The target is a DUF2922 domain-containing protein from Dialister, and the sequence used may be a single domain of it. The binder is a nanobody of 125 residues.

Target sequence: MAKKLQLVFKTAANTTSTVSIENAKEDLTLDEAKTAAAKILPVLTTKSGVEVISFEKAVLTTTTQEVLE

Starting nanobody: QVQLVESGGGLVQAGGSLRLACIASGRTIKNDFVAWFRQAPGKEREFVAAILVIVGLTYYGESVKGRFTISRDNAKNTVYLQMNRLKPEDTAVYFCAATETVYRLYYKAERWSFWGQGTQVTVSS

Predicted structure:
Amino acid sequence: MAKKLQLVFKTAANTTSTVSIENAKEDLTLDEAKTAAAKILPVLTTKSGVEVISFEKAVLTTTTQEVLE
Amino acid sequence: QVQLVESGGGLVQAGGSLRLACIASGRTIKNDFVAWFRQAPGKEREFVAAILVIVGLTYYGESVKGRFTISRDNAKNTVYLQMNRLKPEDTAVYFCAATETVYRLYYKAERWSFWGQGTQVTVSS
């Protein structure tokens, strides 16, 4: 099934900044998501130039479809 | 202490495809950013693409976006660059690079810690 990973960060302006990864692997763990977030935080930019200050959460969305017969 | 070996380069006609591999040894690259850079004669190394291996987050240079795809195979400790719709302007030596920490200016070659020897890609008309 298709999985989408969203890494949600908080900015210095009390807004959120989200990094989206399509086609996340099936066995993705929270520890892997946290490791990725820590590595991404130092290079993350916003369009307005507001500083990204912390990782808030990881959201994994799984989409499934079933053909009814 | 990671060693990187590139393979898959060669001669291809414009419009063709090639797949490069960056095979890592010495340690796992699962916690690394891995990138491809390229260098045409008389030019500086140019950023092509990068991947944060652990989650598969990708970055692309504008000149290759939509034509090149970076991917990984963690079981083989390997990163790939699929190059489609190749143009003569893509002719260069392609280098694989790795680092555990990347800085804001990741597209600059000096931000990368470990390098392979390079593989030649030649695109003819």

The site includes a helical stretch of the target from Glu32 to Val43, the strand residues Leu5, Val19 and Ile21, and nearby loops. Numbering is sequential along each chain rather than by an antibody scheme. All structures and outcomes are model predictions, and experiments might show otherwise. The starting nanobody serves as the current lead until a variant outranks it.

## Trial 1: position 33

The binder receives glutamine in place of Phe33, a CDR1 residue that rests against target Lys39. Predicted binding falls far below that of the current lead. No reliable pose emerges, and a polar amide may be a poor substitute for a ring beside the hydrocarbon portion of lysine.

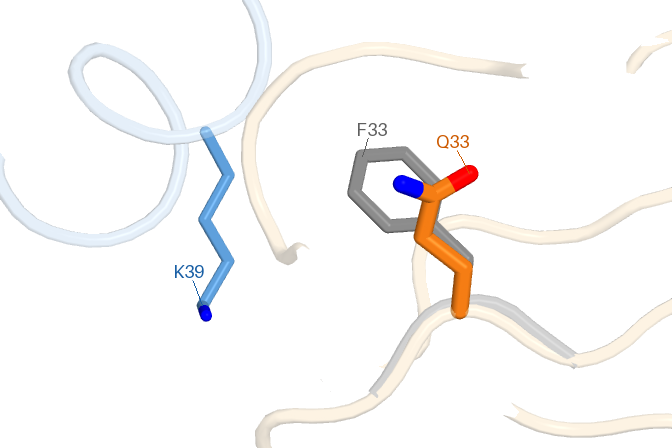
Glutamine in place of Phe33 near target Lys39, overlaid on the earlier pose, with the old side chain gray, the new one orange and target residues blue. Dashes in these pictures mark polar contacts in a single prediction; some don't hold up in repeat predictions, and the text doesn't count them.

## Trial 2: positions 31, 52, 55 and 57

This variant has glutamate in place of Asn31, phenylalanine in place of both Leu52 and Val55, and methionine in place of Leu57. Asn31 hydrogen-bonds through its backbone to target Lys39, while the other three, in CDR2, together cover target Leu5, Val19, Ile21, Ala36, Lys39 and Ile40. The prediction suggests much poorer binding. The pose is uncertain; crowding by the rings is plausible, but no substitution is isolated.

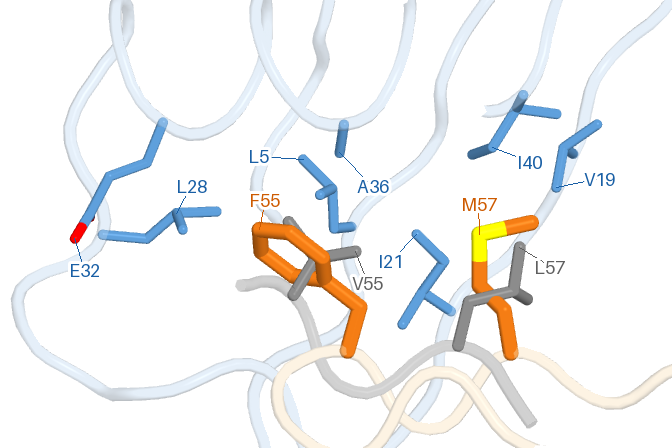
Phenylalanine in place of Val55 and methionine in place of Leu57, near target Leu5, Val19, Ile21, Ala36 and Ile40.

## Trial 3: position 57

Methionine in place of Leu57 is now tested alone, where leucine lies against target Val19, Ile21 and Ile40. Contact with the target is expected to weaken. No dependable pose results, but since both residues are nonpolar, leucine's branched shape may matter.

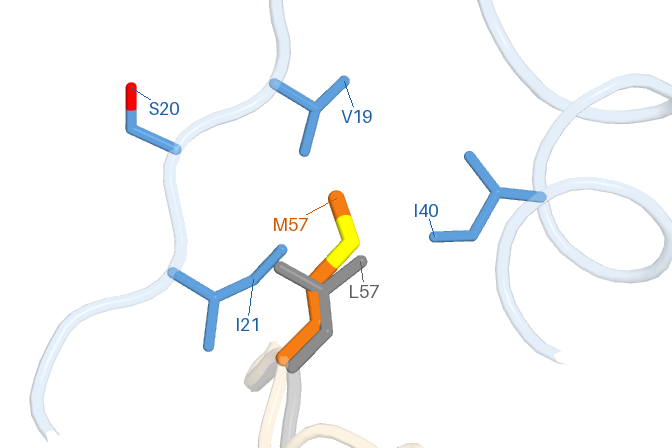
Methionine in place of Leu57, near target Val19, Ile21 and Ile40.

## Trial 4: position 33

Aspartate in place of Phe33 puts a negative charge where the ring meets target Lys39. In the model, this looks like a far worse binder than the current lead. Its placement is unresolved, and a possible attraction to lysine apparently cannot make up for the lost ring.

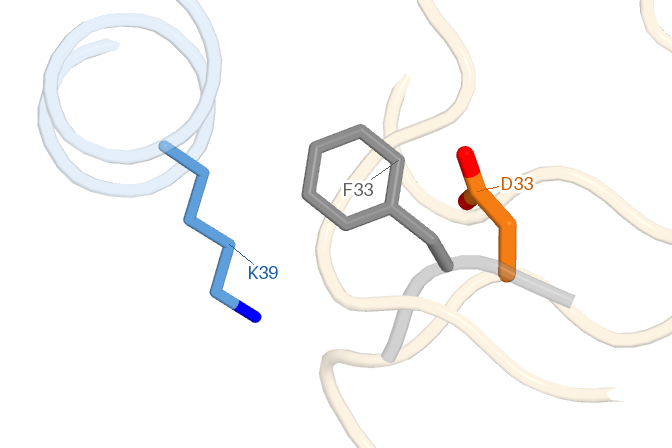
Aspartate in place of Phe33, near target Lys39.

## Trial 5: position 57

The substitution is glutamate in place of Leu57, the binder's contact with target Val19, Ile21 and Ile40. The predicted result is much worse binding. The complex is poorly defined, perhaps because these nonpolar residues offer a carboxylate nothing in return for shedding water.

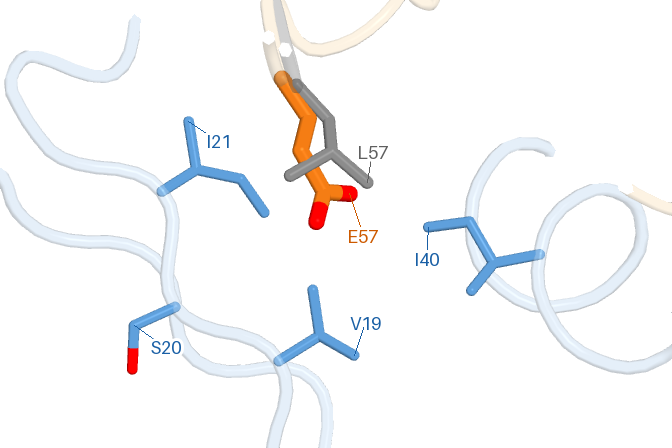
Glutamate in place of Leu57, overlaid on the earlier pose beside target Val19, Ile21 and Ile40.

## Trial 6: position 55

Proline in place of Val55 alters a residue that nestles against target Leu5, Ile21 and Ala36. Modelled recognition of the target is far poorer than in the current lead. No trustworthy pose is found. Proline restricts the backbone and lacks an amide hydrogen, so it may distort CDR2.

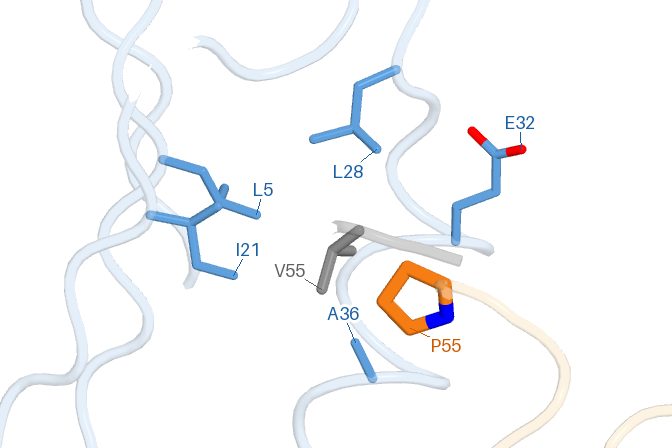
Proline in place of Val55, near target Leu5, Ile21 and Ala36.

## Trial 7: positions 33, 52, 57 and 59

The binder takes leucine in place of Phe33, histidine in place of Leu52, phenylalanine in place of Leu57 and isoleucine in place of Tyr59. The original residues meet target Lys39, the nonpolar patch around Ile40 and, marginally, Val43. Predicted binding drops steeply. With no settled pose, the loss cannot be traced to any one substitution.

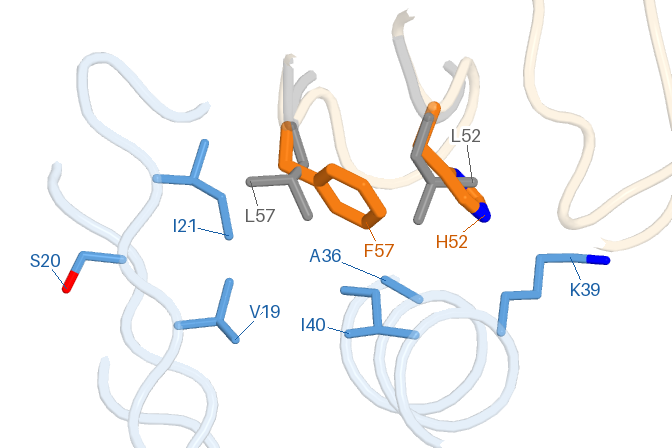
Phenylalanine in place of Leu57 and histidine in place of Leu52, overlaid on the earlier pose beside target Val19, Ile21, Ala36, Lys39 and Ile40.

## Trial 8: position 55

Threonine in place of Val55 exchanges a methyl for a hydroxyl at the contact with target Leu5, Ile21 and Ala36. The calculation points to much poorer binding. The pose is unreliable, but because size and branching are nearly unchanged, the likely cause is a polar group in nonpolar surroundings.

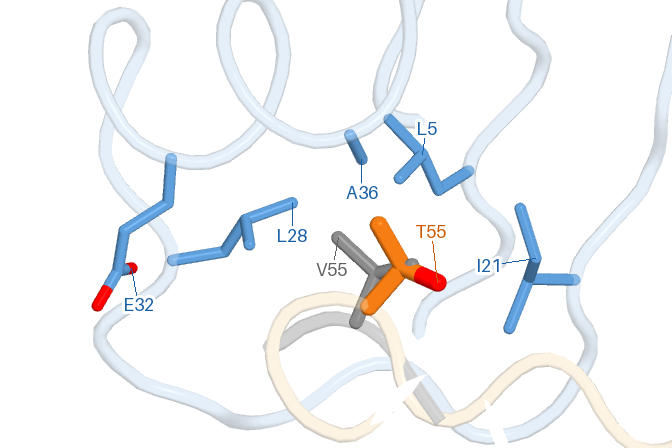
Threonine in place of Val55, overlaid on the earlier pose beside target Leu5, Ile21 and Ala36.

## Trial 9: positions 33, 54, 55 and 100

This trial combines glycine in place of Phe33, threonine in place of Ile54, serine in place of Val55 and proline in place of Glu100. Phe33 and the Glu100 backbone engage target Lys39; Ile54 meets target Glu32, Thr35 and Ala36; Val55 reaches Leu5, Ile21 and Ala36. Binding is expected to weaken greatly. No firm pose remains, plausibly because so much nonpolar surface disappears at once.

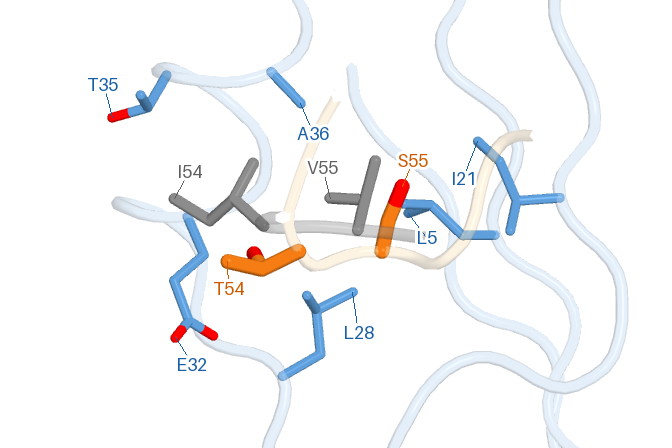
Threonine in place of Ile54 and serine in place of Val55, overlaid on the earlier pose beside target Leu5, Ile21, Glu32, Thr35 and Ala36.

## Trial 10: positions 52, 102, 112 and 113

The substitutions are isoleucine in place of both Leu52 and Val102, tyrosine in place of Trp112 and aspartate in place of Ser113. Leu52 contacts target Ala36, Lys39 and Ile40, Val102 grazes Val43, and the other two make no persistent contact. The modelled variant looks far worse than the current lead. Its pose is uncertain, leaving the cause unexplained.

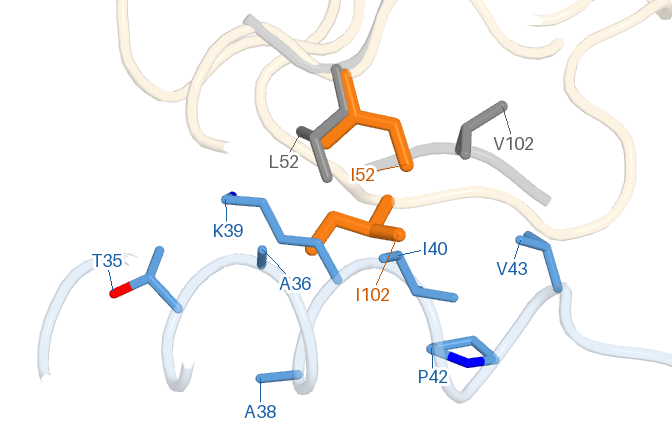
Isoleucine in place of Leu52 and of Val102, overlaid on the earlier pose beside target Ala36, Lys39, Ile40 and Val43.

## Trial 11: position 55

Tyrosine in place of Val55 brings a large ring to the contact with target Leu5, Ile21 and Ala36. The forecast is much worse binding. The model cannot place the variant securely. Together with proline and threonine, this suggests a position sensitive to both shape and polarity.

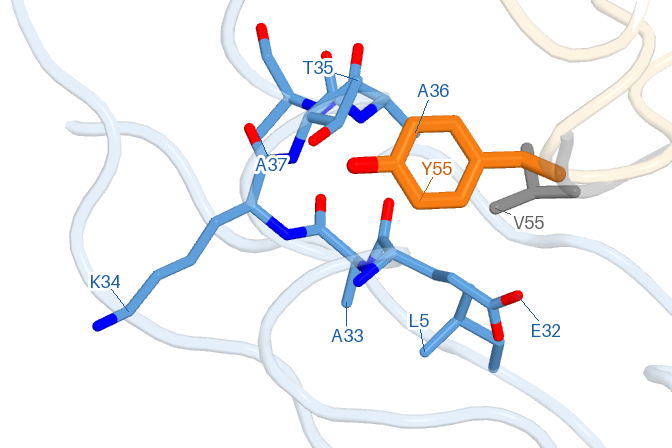
Tyrosine in place of Val55, overlaid on the earlier pose beside target Leu5, Glu32 and Ala36.

## Trial 12: positions 31, 33, 56 and 59

The variant carries phenylalanine in place of Asn31, tyrosine in place of Phe33, asparagine in place of Gly56 and aspartate in place of Tyr59. The first two originals engage target Lys39, while Gly56 and Tyr59 skim target Ile21 and Val43, respectively. Computed recognition is far poorer. No dependable contacts are available to separate the effects.

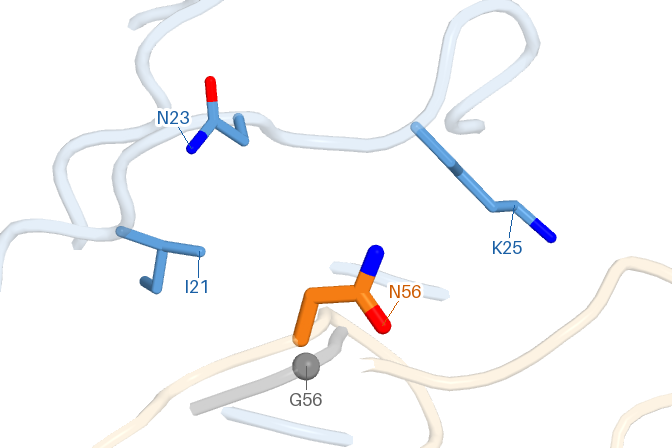
Asparagine in place of Gly56, near target Ile21, Asn23 and Lys25.

## Trial 13: position 103

Glycine in place of Tyr103 removes a CDR3 ring that only brushes target Val43. Predicted binding rises, and the variant becomes the current lead. Gly103 lies in light contact with target Pro42 and Val43. So small a change in contacts does not explain the gain, although reduced bulk or greater backbone freedom may help the loop settle.

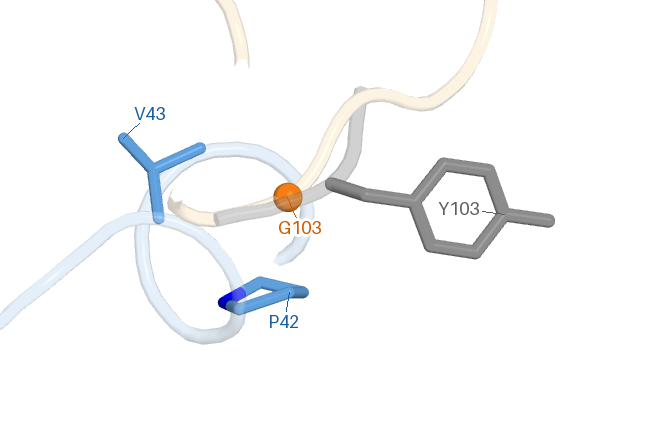
Glycine in place of Tyr103, near target Pro42 and Val43.

## Trial 14: position 33

Next comes tryptophan in place of Phe33, which in the current lead touches target Lys39 and Val43. The prediction suggests better binding, so Trp33 is carried forward with Gly103. The indole rests on target Ile40 and Val43 and hydrogen-bonds to the Lys39 backbone, while binder Arg104 gains a backbone-to-backbone hydrogen bond with target Pro42. Tryptophan probably suits this spot by combining a broad nonpolar face with a hydrogen-bond donor.

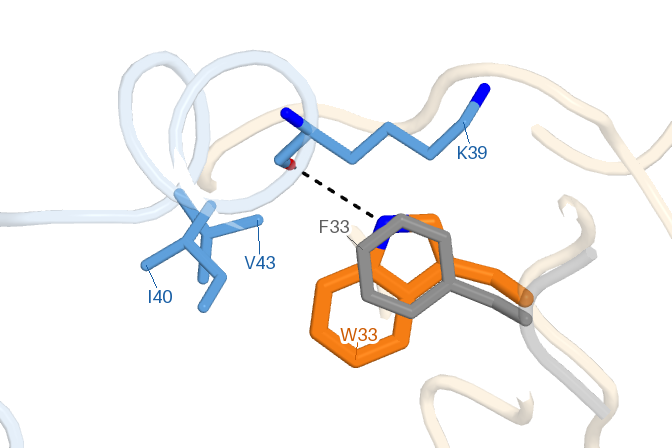
Tryptophan in place of Phe33, near target Lys39, Ile40 and Val43.

## Trial 15: position 33

Valine in place of Trp33 removes the indole that engages target Ile40, Val43 and the Lys39 backbone. Contact with the target is predicted to weaken sharply. No reliable pose survives. As with glutamine and aspartate, the result suggests a need for a large aromatic side chain.

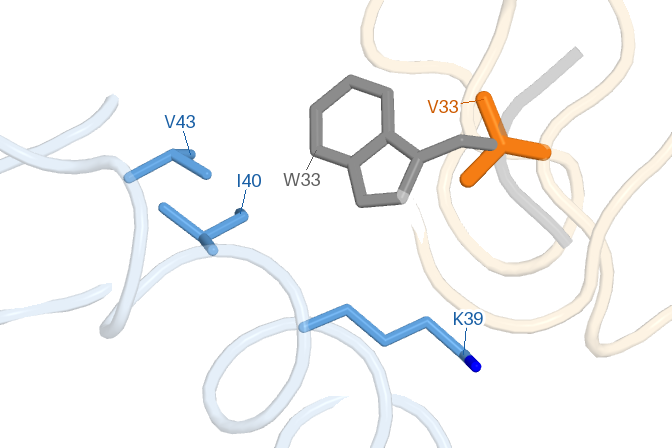
Valine in place of Trp33, near target Lys39, Ile40 and Val43.

## Trial 16: positions 56, 59, 103 and 104

The binder receives lysine in place of Gly56, serine in place of both Tyr59 and Arg104, and tyrosine in place of Gly103. The glycines lightly touch target Ile21, Pro42 and Val43, and Tyr59 leans on Val43. Arg104 contacts target Val43 and Thr45 and hydrogen-bonds to the backbones of Pro42 and Leu44. In the model, this looks like a much worse binder. The pose is unresolved; losing arginine and undoing Gly103 may both contribute.

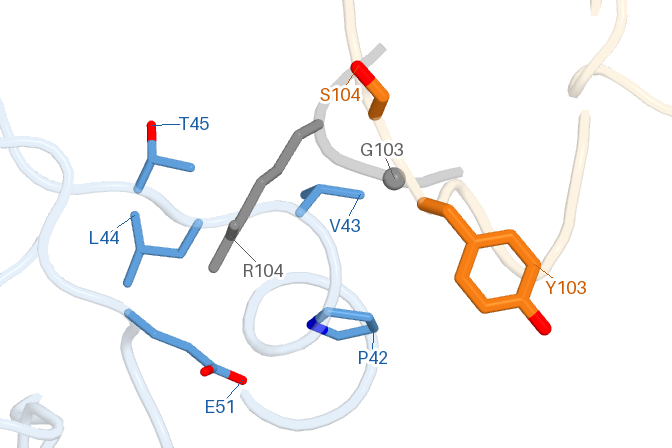
Serine in place of Arg104 and tyrosine in place of Gly103, near target Pro42, Val43, Leu44, Thr45 and Glu51.

## Trial 17: positions 54, 101, 102 and 105

This trial introduces leucine in place of both Ile54 and Val102, glutamate in place of Thr101 and aspartate in place of Leu105. Ile54 meets target Glu32, Thr35 and Ala36, Val102 grazes target Lys39, Pro42 and Val43, and the others have no lasting contact. The predicted result is better binding, and all four substitutions enter the current lead.

Leu54 keeps the same partners, Glu101 forms a salt bridge with target Lys39, Leu102 sits firmly against Val43, and Asp105 has no stable contact. The charge pairing and added nonpolar contact are plausible contributors, but neither is tested alone.

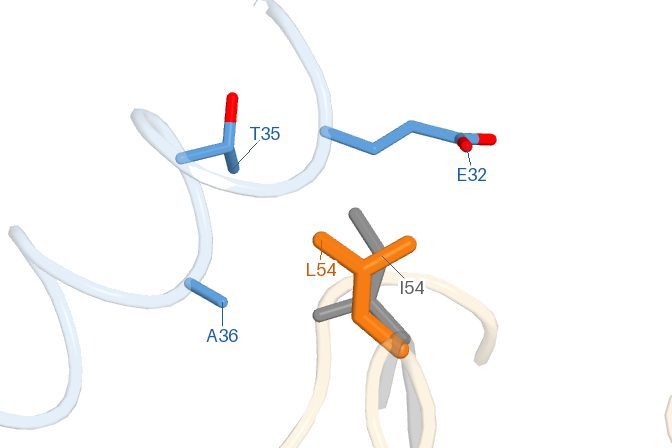
Leucine in place of Ile54, near target Glu32, Thr35 and Ala36.

## Trial 18: position 52

Methionine in place of Leu52 changes the contact with target Ala36, Lys39 and Ile40. Modelled recognition is about equal to that of the current lead, which is retained. Met52 keeps Ala36 and Lys39 but loses Ile40. Elsewhere, binder Trp33 regains contact and a hydrogen bond with target Lys39, and binder Tyr106 leaves Val43. Binder Lys30 loses both a salt bridge to target Glu32 and an unfavorable approach to Lys25. These shifts may roughly cancel.

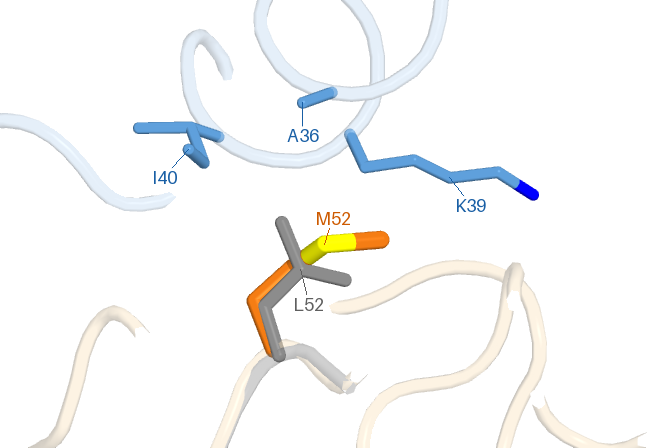
Methionine in place of Leu52, near target Ala36, Lys39 and Ile40.

## Trial 19: position 52

Isoleucine in place of Leu52 moves the side-chain branch closer to the backbone, again facing target Ala36, Lys39 and Ile40. Predicted binding falls, and the current lead stands. Ile52 retains Lys39 and Ile40 but loses Ala36. Since leucine and methionine both reach that alanine, the earlier branch may fit less well against the helix.

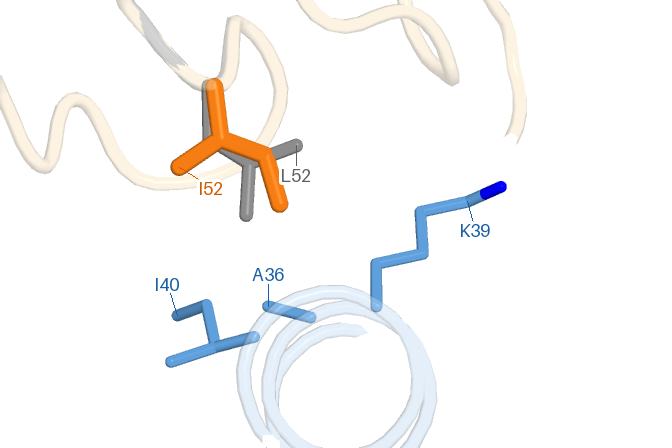
Isoleucine in place of Leu52, near target Ala36, Lys39 and Ile40.

## The resulting design

The best design overall comes from trial 17 and carries Trp33, Leu54, Glu101, Leu102, Gly103 and Asp105. It is predicted to bind far better than the starting nanobody, and its interface is modelled with confidence.

Final nanobody: QVQLVESGGGLVQAGGSLRLACIASGRTIKNDWVAWFRQAPGKEREFVAAILVLVGLTYYGESVKGRFTISRDNAKNTVYLQMNRLKPEDTAVYFCAATEELGRDYYKAERWSFWGQGTQVTVSS

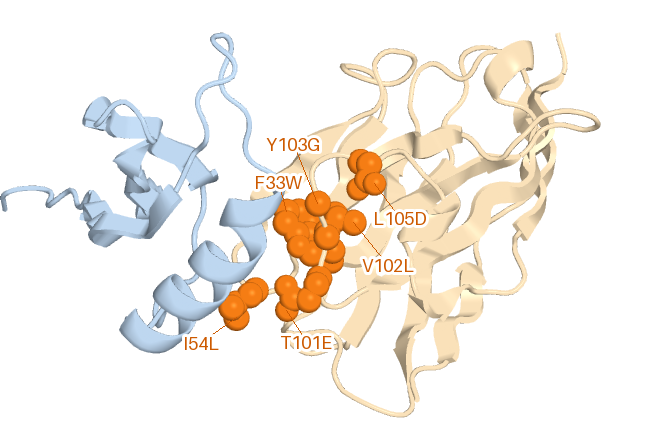
The final complex, with the target pale blue, the binder pale orange and side chains that differ from the start as orange spheres.

## What the target wants from a binder

The predictions favor aliphatic CDR2 side chains over the patch formed by target Leu5, Val19, Ile21, Ala36 and Ile40: valine at binder position 55, leucine at 57, leucine or methionine at 52, and leucine or isoleucine at 54. At position 33 they favor tryptophan, lying against target Ile40 and Val43.

In the preferred model, target Lys39 is held by backbone hydrogen bonds from binder Asn31 and Glu100 and a salt bridge from Glu101, while binder Lys30 pairs with target Glu32. Binder Tyr59, Leu102, Arg104 and Tyr106 surround target Val43, and Arg104 also reaches Thr45, the Leu44 backbone and the charge of Glu51. These contacts are not tested individually, whereas glycine at 103 is favored over tyrosine on its own.

The predictions argue against small or polar nonaromatic residues at 33, isoleucine at 52, proline, threonine or tyrosine at 55, and methionine or glutamate at 57. They favor closely fitted nonpolar side chains on the patch, with charged residues placed where the target offers an opposite charge.